The target is an OmpA-like domain-containing protein from Rhodocyclales.

Target sequence: MGPQPDAIIKLNPGSDRLTREMEARLAAIAARAREDARVMLRLESYVPDGGSPSLNLLRAEQSLQLIKKRLVDLEVSPRRIVLAPFGEEYATARDERRYWVEIYLIKPRL

Starting minibinder sequence: DEEVWREVRESSRKQLRRLIEKYGVSPESSREAMRRVYDVVGAAVLAYGGVDDVEIKAYPEFYVDEDGRVRVRVRVEITRREGSQ

Structure prediction before any mutation:
């Protein structure tokens, strides 16, 4: 049993454009982050089962960078954004998540 | 900052592969352990990542506990670089 993400951003395959709904989700999560400076944003992506593992991981990292750039444009400090790509050994092999970026608002403890 | 992330990810992946091969650990507990690595290192980067002359290194140590779940200890070193501006 793990925590649910605070936002799910669904990407369009082969496009760097976000739908209006996904842009609204990003704006909302960015606003929440700006309200509490102690919060980090952990952005998770999942490499799909099958295909080239290294290429799939690269694509996951590119998706994370896209969302990070949008959050920075929405005035979230880049140091507060953690990119967390997960390879096949971490995934449940669900195809729909290959195009998702999950965002968790985290109050870190050392 | 990007160097510490690359090194931490690489070390973590190697260790987890060994544990998966040796013990057959679940993806769920592996994900939970890796999330802790991201959170601990992320906190260190947030606290120190903009400080001049400071180098951050992180050393994850993964293991399997008595219940068969993956756990991690994360050691973080914060040091001042010699010769930095």

All complex structures described here are predicted, and each effect on binding is computed from the modelled interface rather than measured.

With the starting design as the parent, the first variant mutates binder arginine 31 to glutamate and arginine 35 to glutamine. The predicted effect is strongly negative. In the parent's second helix, Arg31 rests against target Tyr46, Phe86 and Tyr90 and hydrogen-bonds to the Tyr90 backbone, while Arg35 forms a salt bridge with target Glu44 and a hydrogen bond with Tyr46. The variant has no reliable binding mode. Losing these interactions is a plausible cause, although the two mutations cannot be separated.

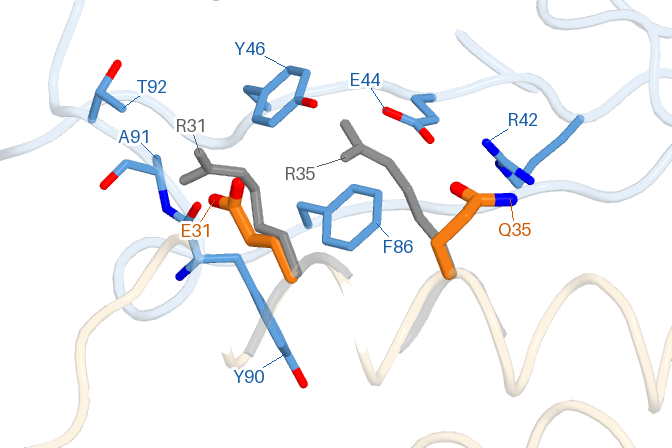
Arginine 31 to glutamate and arginine 35 to glutamine, overlaid on the parent's pose, with old side chains in gray, new ones in orange and target residues, including Glu44, Tyr46, Phe86 and Tyr90, in blue. Only one of the repeated predictions is pictured each time, with dashes for its possible hydrogen bonds; some don't hold up in repeat predictions, and the text doesn't count them.

Mutating arginine 31 to glycine together with tyrosine 38 to alanine is predicted to diminish binding greatly. Binder Tyr38, also in helix 2, covers Val82, Ala84 and Phe86 on a target strand and hydrogen-bonds to the backbone of Pro85. The variant cannot be placed with confidence. Removing both large side chains probably leaves nonpolar target surface uncovered, and glycine may also loosen the helix.

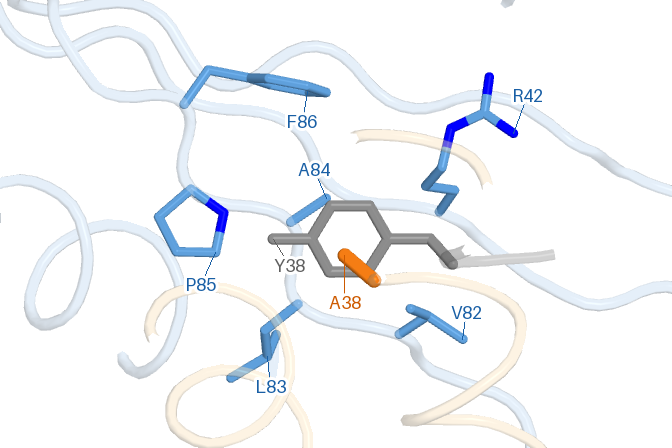
Tyrosine 38 to alanine, overlaid on the parent's pose beside target Arg42 and Val82 through Phe86.

Computed binding goes down sharply when arginine 36 is mutated to glutamate. This helix 2 residue has no persistent contact with the target in the parent, yet the variant yields no dependable complex. The contacts do not explain the result; an indirect effect of reversing the charge is one possibility.

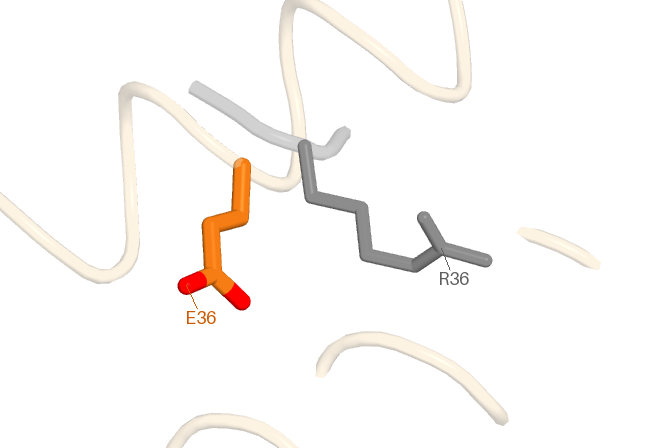
Arginine 36 to glutamate, with no target residue near enough to be shown.

The next variant combines serine 30 to glutamine with leucine 46 to glutamate, and is expected to hurt considerably. Toward opposite ends of helix 2, binder Ser30 touches target Tyr90, and binder Leu46 lies against target Met40 and Arg80. The variant's placement is too uncertain to assign new contacts. Glutamate may be a poor partner for the nonpolar Met40 despite the nearby arginine, but the mutation at position 30 could also contribute.

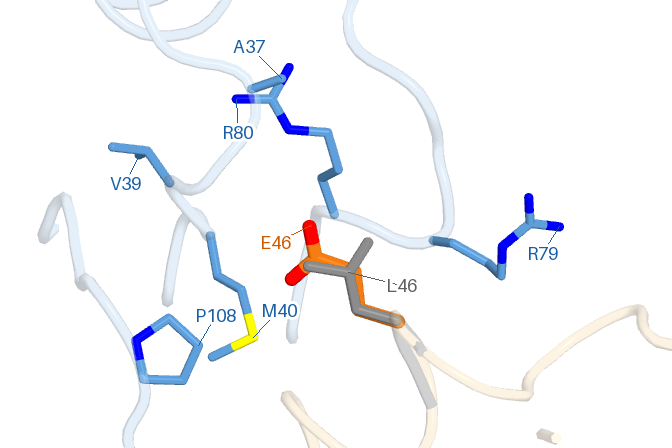
Leucine 46 to glutamate, overlaid on the parent's pose near target Met40, Arg79, Arg80 and Pro108.

For arginine 13 to lysine with aspartate 39 to glutamate, the predicted effect is large and negative. In the parent, Arg13 of helix 1 forms a salt bridge with target Glu89, and Asp39 of helix 2 forms one with target Arg42. Both mutations preserve charge, yet no well-defined complex emerges, suggesting that side-chain length or shape matters at one or both sites.

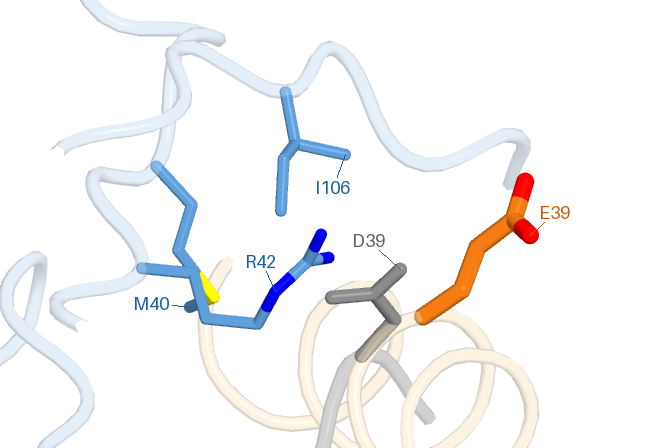
Aspartate 39 to glutamate, with target Met40, Arg42 and Ile106.

Glycine 42 to valine, on its own, is predicted to diminish binding severely. Binder Gly42 sits where helix 2 grazes target Met40 and Val82, and with valine there the binder finds no convincing position. Although valine suits these neighbours chemically, the helix probably passes too close to admit a branched side chain.

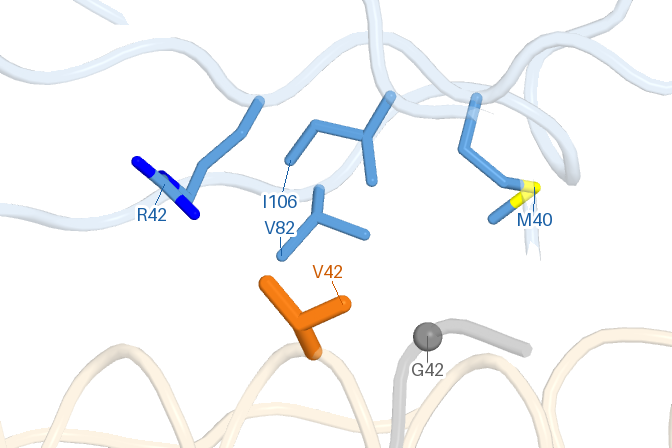
Glycine 42 to valine, with target Met40, Arg42, Val82 and Ile106.

With glutamate 2 mutated to aspartate and arginine 35 to histidine, computed binding goes down steeply. Binder Glu2, in helix 1, only brushes target Lys68, and Asp2 has no lasting contact. Binder His35 lies against target Arg42 and Glu44 and hydrogen-bonds to the latter, but lacks arginine's salt bridge to Glu44 and its hydrogen bond to target Tyr46. Those losses may outweigh any relief from removing a positive charge beside Arg42, though neither mutation is tested alone.

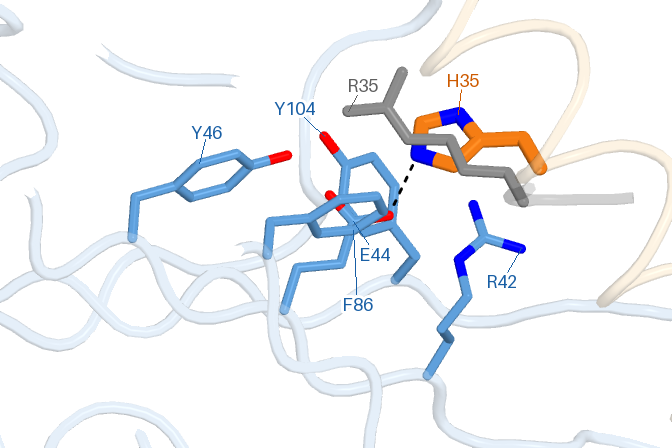
Arginine 35 to histidine, with target Arg42, Glu44, Tyr46, Phe86 and Tyr104.

A variant carrying aspartate 39 to glutamate and glycine 50 to alanine is expected to hurt. Binder Glu39 keeps the salt bridge with target Arg42 and reaches Ile106, while Ala50, in a binder loop, settles against target Arg79, which glycine only skims. Elsewhere, binder Leu46 gains contact with target Arg38, but binder Ser30 loses target Tyr90, and binder Tyr38 loses its Phe86 contact and Pro85 hydrogen bond. The local gains may come at the expense of the fit along helix 2.

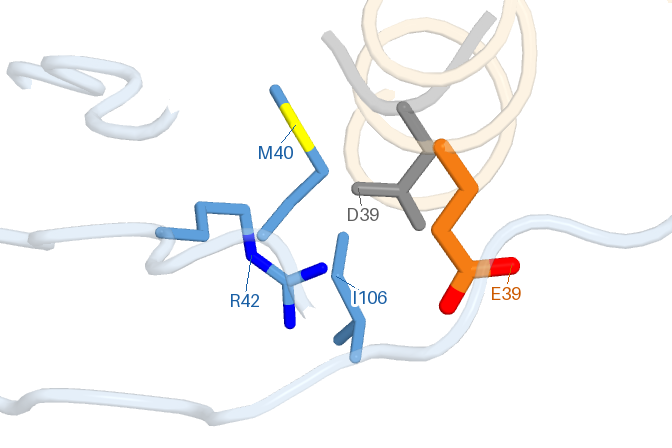
Aspartate 39 to glutamate, beside target Met40, Arg42 and Ile106.

The single mutation of arginine 35 to tyrosine has a negative predicted effect. The new ring contacts target Arg42, Glu44 and Phe86 and hydrogen-bonds to Glu44, but the salt bridge and the bond to target Tyr46 are gone. Binder Met34 and Tyr38 both lose Phe86, and Tyr38 loses its backbone hydrogen bond, although binder Arg13 and Leu46 pick up target Leu57 and Pro108, respectively. A neutral hydrogen-bonding ring appears to be an incomplete substitute for arginine's charge and reach.

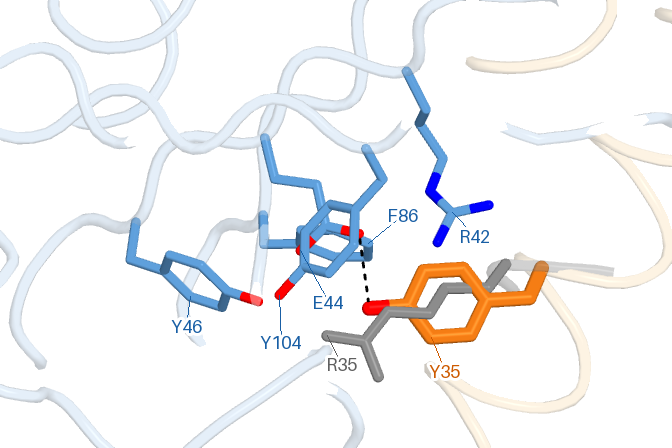
Arginine 35 to tyrosine, with target Arg42, Glu44, Tyr46, Phe86 and Tyr104.

Together, arginine 13 to histidine and methionine 34 to leucine are predicted to diminish binding. Binder His13 trades the salt bridge with target Glu89 for contact with Leu57 and Tyr90, including a hydrogen bond to the tyrosine. In helix 2, Leu34 touches target Phe86 and Tyr90 as methionine does. Despite some added packing elsewhere, binder Arg9 and Tyr38 lose their hydrogen bonds to the target backbone, and Tyr38 loses Phe86. The missing salt bridge is a possible cause, but the mutation at position 34 cannot be excluded.

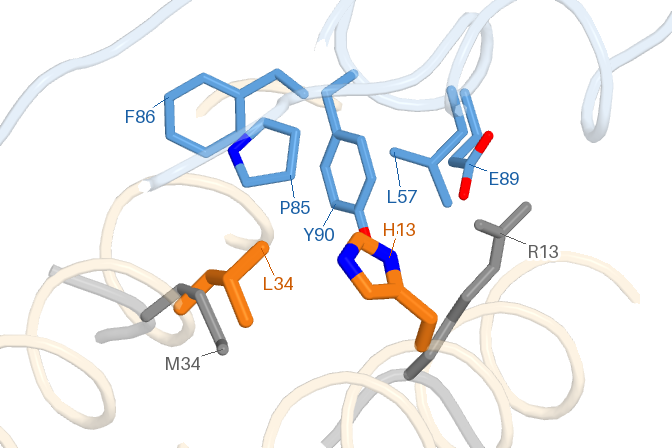
Arginine 13 to histidine and methionine 34 to leucine, with target Leu57, Pro85, Phe86, Glu89 and Tyr90.

Mutating alanine 43 to aspartate is expected to hurt greatly. In the parent, this helix 2 methyl group rests on Pro108 in a target loop; the variant gives no trustworthy bound arrangement. A carboxylate pressed against the proline ring would probably shed water without gaining a polar partner, and aspartate also favors helices less than alanine does.

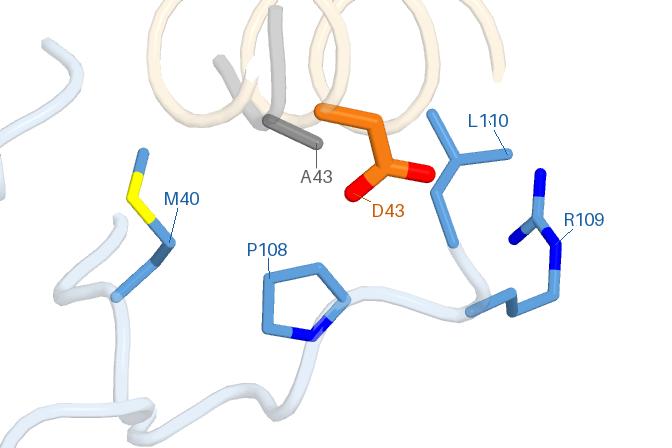
Alanine 43 to aspartate, with target Met40, Pro108, Arg109 and Leu110.

When valine 4 is mutated to leucine and serine 30 to leucine, computed binding goes up. Binder position 4, in helix 1, makes no persistent target contact with either residue. Binder Leu30 meets target Tyr90 as serine does, but offers the ring more nonpolar surface. This may explain the gain, although Leu4 could contribute by stabilizing its helix. Binder Arg35 adds packing against target Glu44, while binder Ile20 loses target Glu89. Binder Tyr38 again loses its Phe86 contact and Pro85 hydrogen bond, so those losses alone are unlikely to explain the earlier declines. This variant becomes the parent.

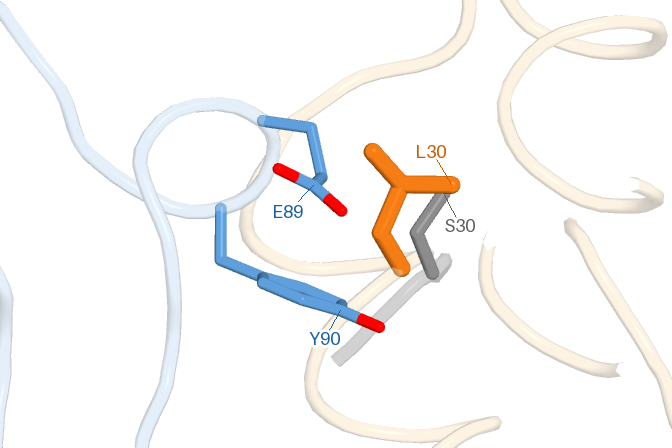
Serine 30 to leucine, with target Glu89 and Tyr90.

In the new parent, leucine 46 to methionine is predicted to boost binding. Binder Leu46 contacts target Met40 and Arg80 and has a backbone hydrogen bond to Arg79. Met46 gives up that bond but retains the packing and extends it to target Pro108. The longer, more flexible nonpolar chain probably fits this patch better. The mutation is carried forward with Leu4 and Leu30.

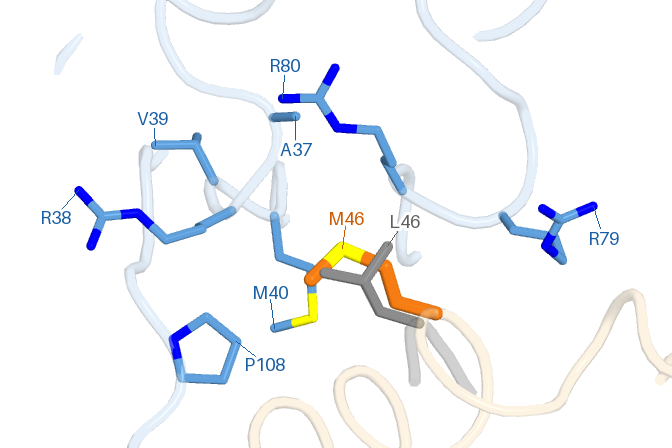
Leucine 46 to methionine, among target residues including Met40, Arg79, Arg80 and Pro108.

The predicted effect of then mutating methionine 46 to aspartate is strongly negative. Binder Asp46 keeps none of the contacts with target Met40, Arg80 and Pro108, and the binder shifts position. Distant interactions disappear too: binder Arg9 loses its hydrogen bond to target Leu83, binder Arg13 its salt bridge to Glu89, and binder Pro27 its contact with Thr92. Nonpolar packing at position 46 therefore seems to help anchor the whole interface.

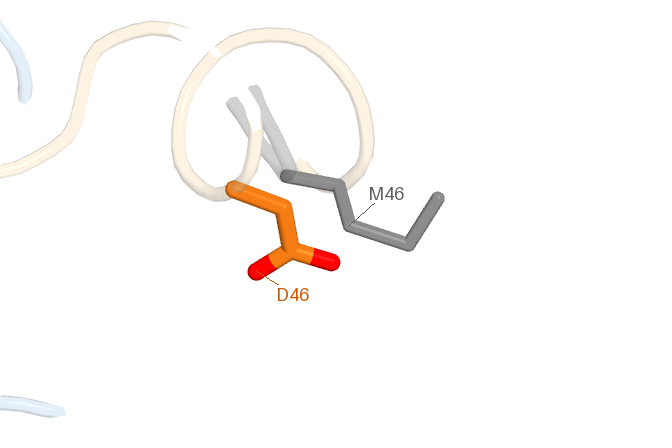
Methionine 46 to aspartate, with the parent overlaid on the variant's pose and no target residue near enough to be shown.

Pairing arginine 35 to histidine with alanine 43 to phenylalanine is expected to hurt substantially. In the parent, Arg35 bonds to target Glu44 and Tyr46, and Ala43 meets target Pro108; the variant cannot be positioned reliably. Histidine may again fail to replace arginine's interactions, and phenylalanine may be too bulky beside the proline, but their separate effects are unresolved.

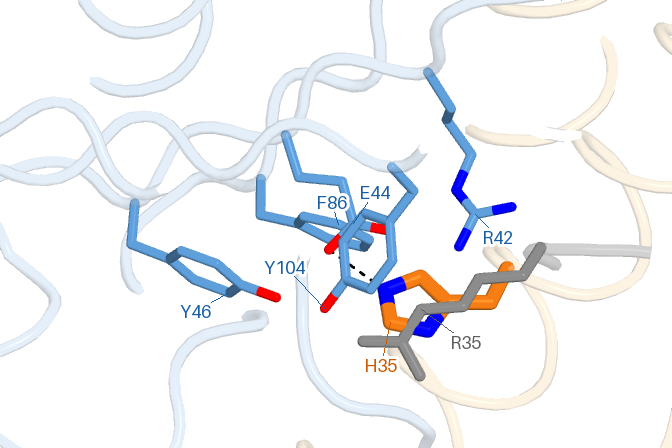
Arginine 35 to histidine, beside target Arg42, Glu44, Tyr46, Phe86 and Tyr104.

With glutamate 28 mutated to threonine and glycine 42 to histidine, computed binding goes down by a wide margin. Both helix 2 residues make only glancing contact in the parent, Glu28 with target Gly2 and Gly42 with target Met40 and Val82. No credible complex is obtained for the variant. Crowding at position 42 would agree with the valine result, though Thr28 may share responsibility.

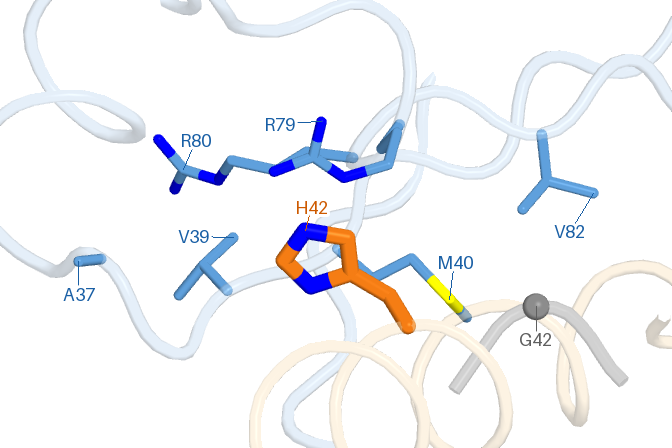
Glycine 42 to histidine, overlaid on the parent's pose near target Met40, Arg79, Arg80 and Val82.

The best design overall carries valine 4 to leucine, serine 30 to leucine and leucine 46 to methionine. Its predicted binding is far better than that of the starting design, and its interface is modelled with confidence.

Final sequence: DEELWREVRESSRKQLRRLIEKYGVSPESLREAMRRVYDVVGAAVMAYGGVDDVEIKAYPEFYVDEDGRVRVRVRVEITRREGSQ

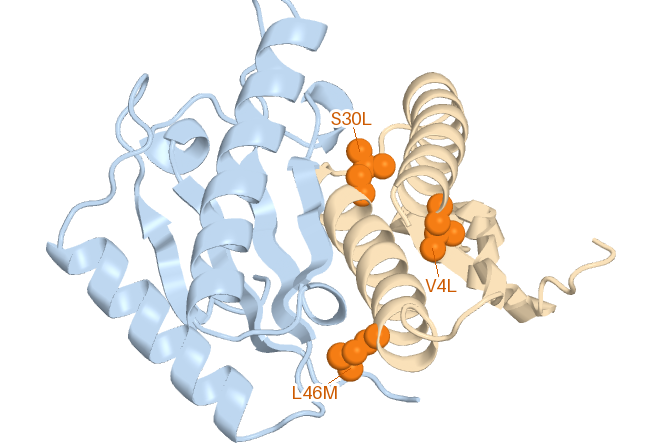
The whole final complex, with the target in pale blue, the binder in pale orange and the mutated side chains Leu4, Leu30 and Met46 as orange spheres.

Against this target, the predictions favor a binder whose second helix combines nonpolar packing with well-placed charges. At one end, binder Pro27, Leu30, Arg31 and Met34 gather around target Tyr90, with Arg31 and Met34 also covering Phe86. In the middle, binder Arg35 and Asp39 pair with target Glu44 and Arg42, and the ring of binder Tyr38 lies over target Val82 and Ala84. At the other end, the models favor small residues at binder positions 42 and 43 and a flexible nonpolar one at 46, where methionine spans target Met40, Arg80 and Pro108. Helix 1 completes the interface: its nonpolar Trp5, Leu16 and Ile20 meet target Val82, Tyr90 and Glu89, respectively, its Arg9 bonds to the backbone of target Leu83, and its Arg13 pairs with target Glu89.

Single mutations argue against valine at binder position 42, aspartate at 43 or 46, tyrosine at 35 and charge reversal at 36, even though Arg36 has no lasting target contact. Paired mutations suggest, less directly, keeping binder Arg13, Arg31, Tyr38 and Asp39. Overall, the predictions favor leaving the salt bridges and closely fitting small residues intact while extending nonpolar side chains toward the two ends of helix 2.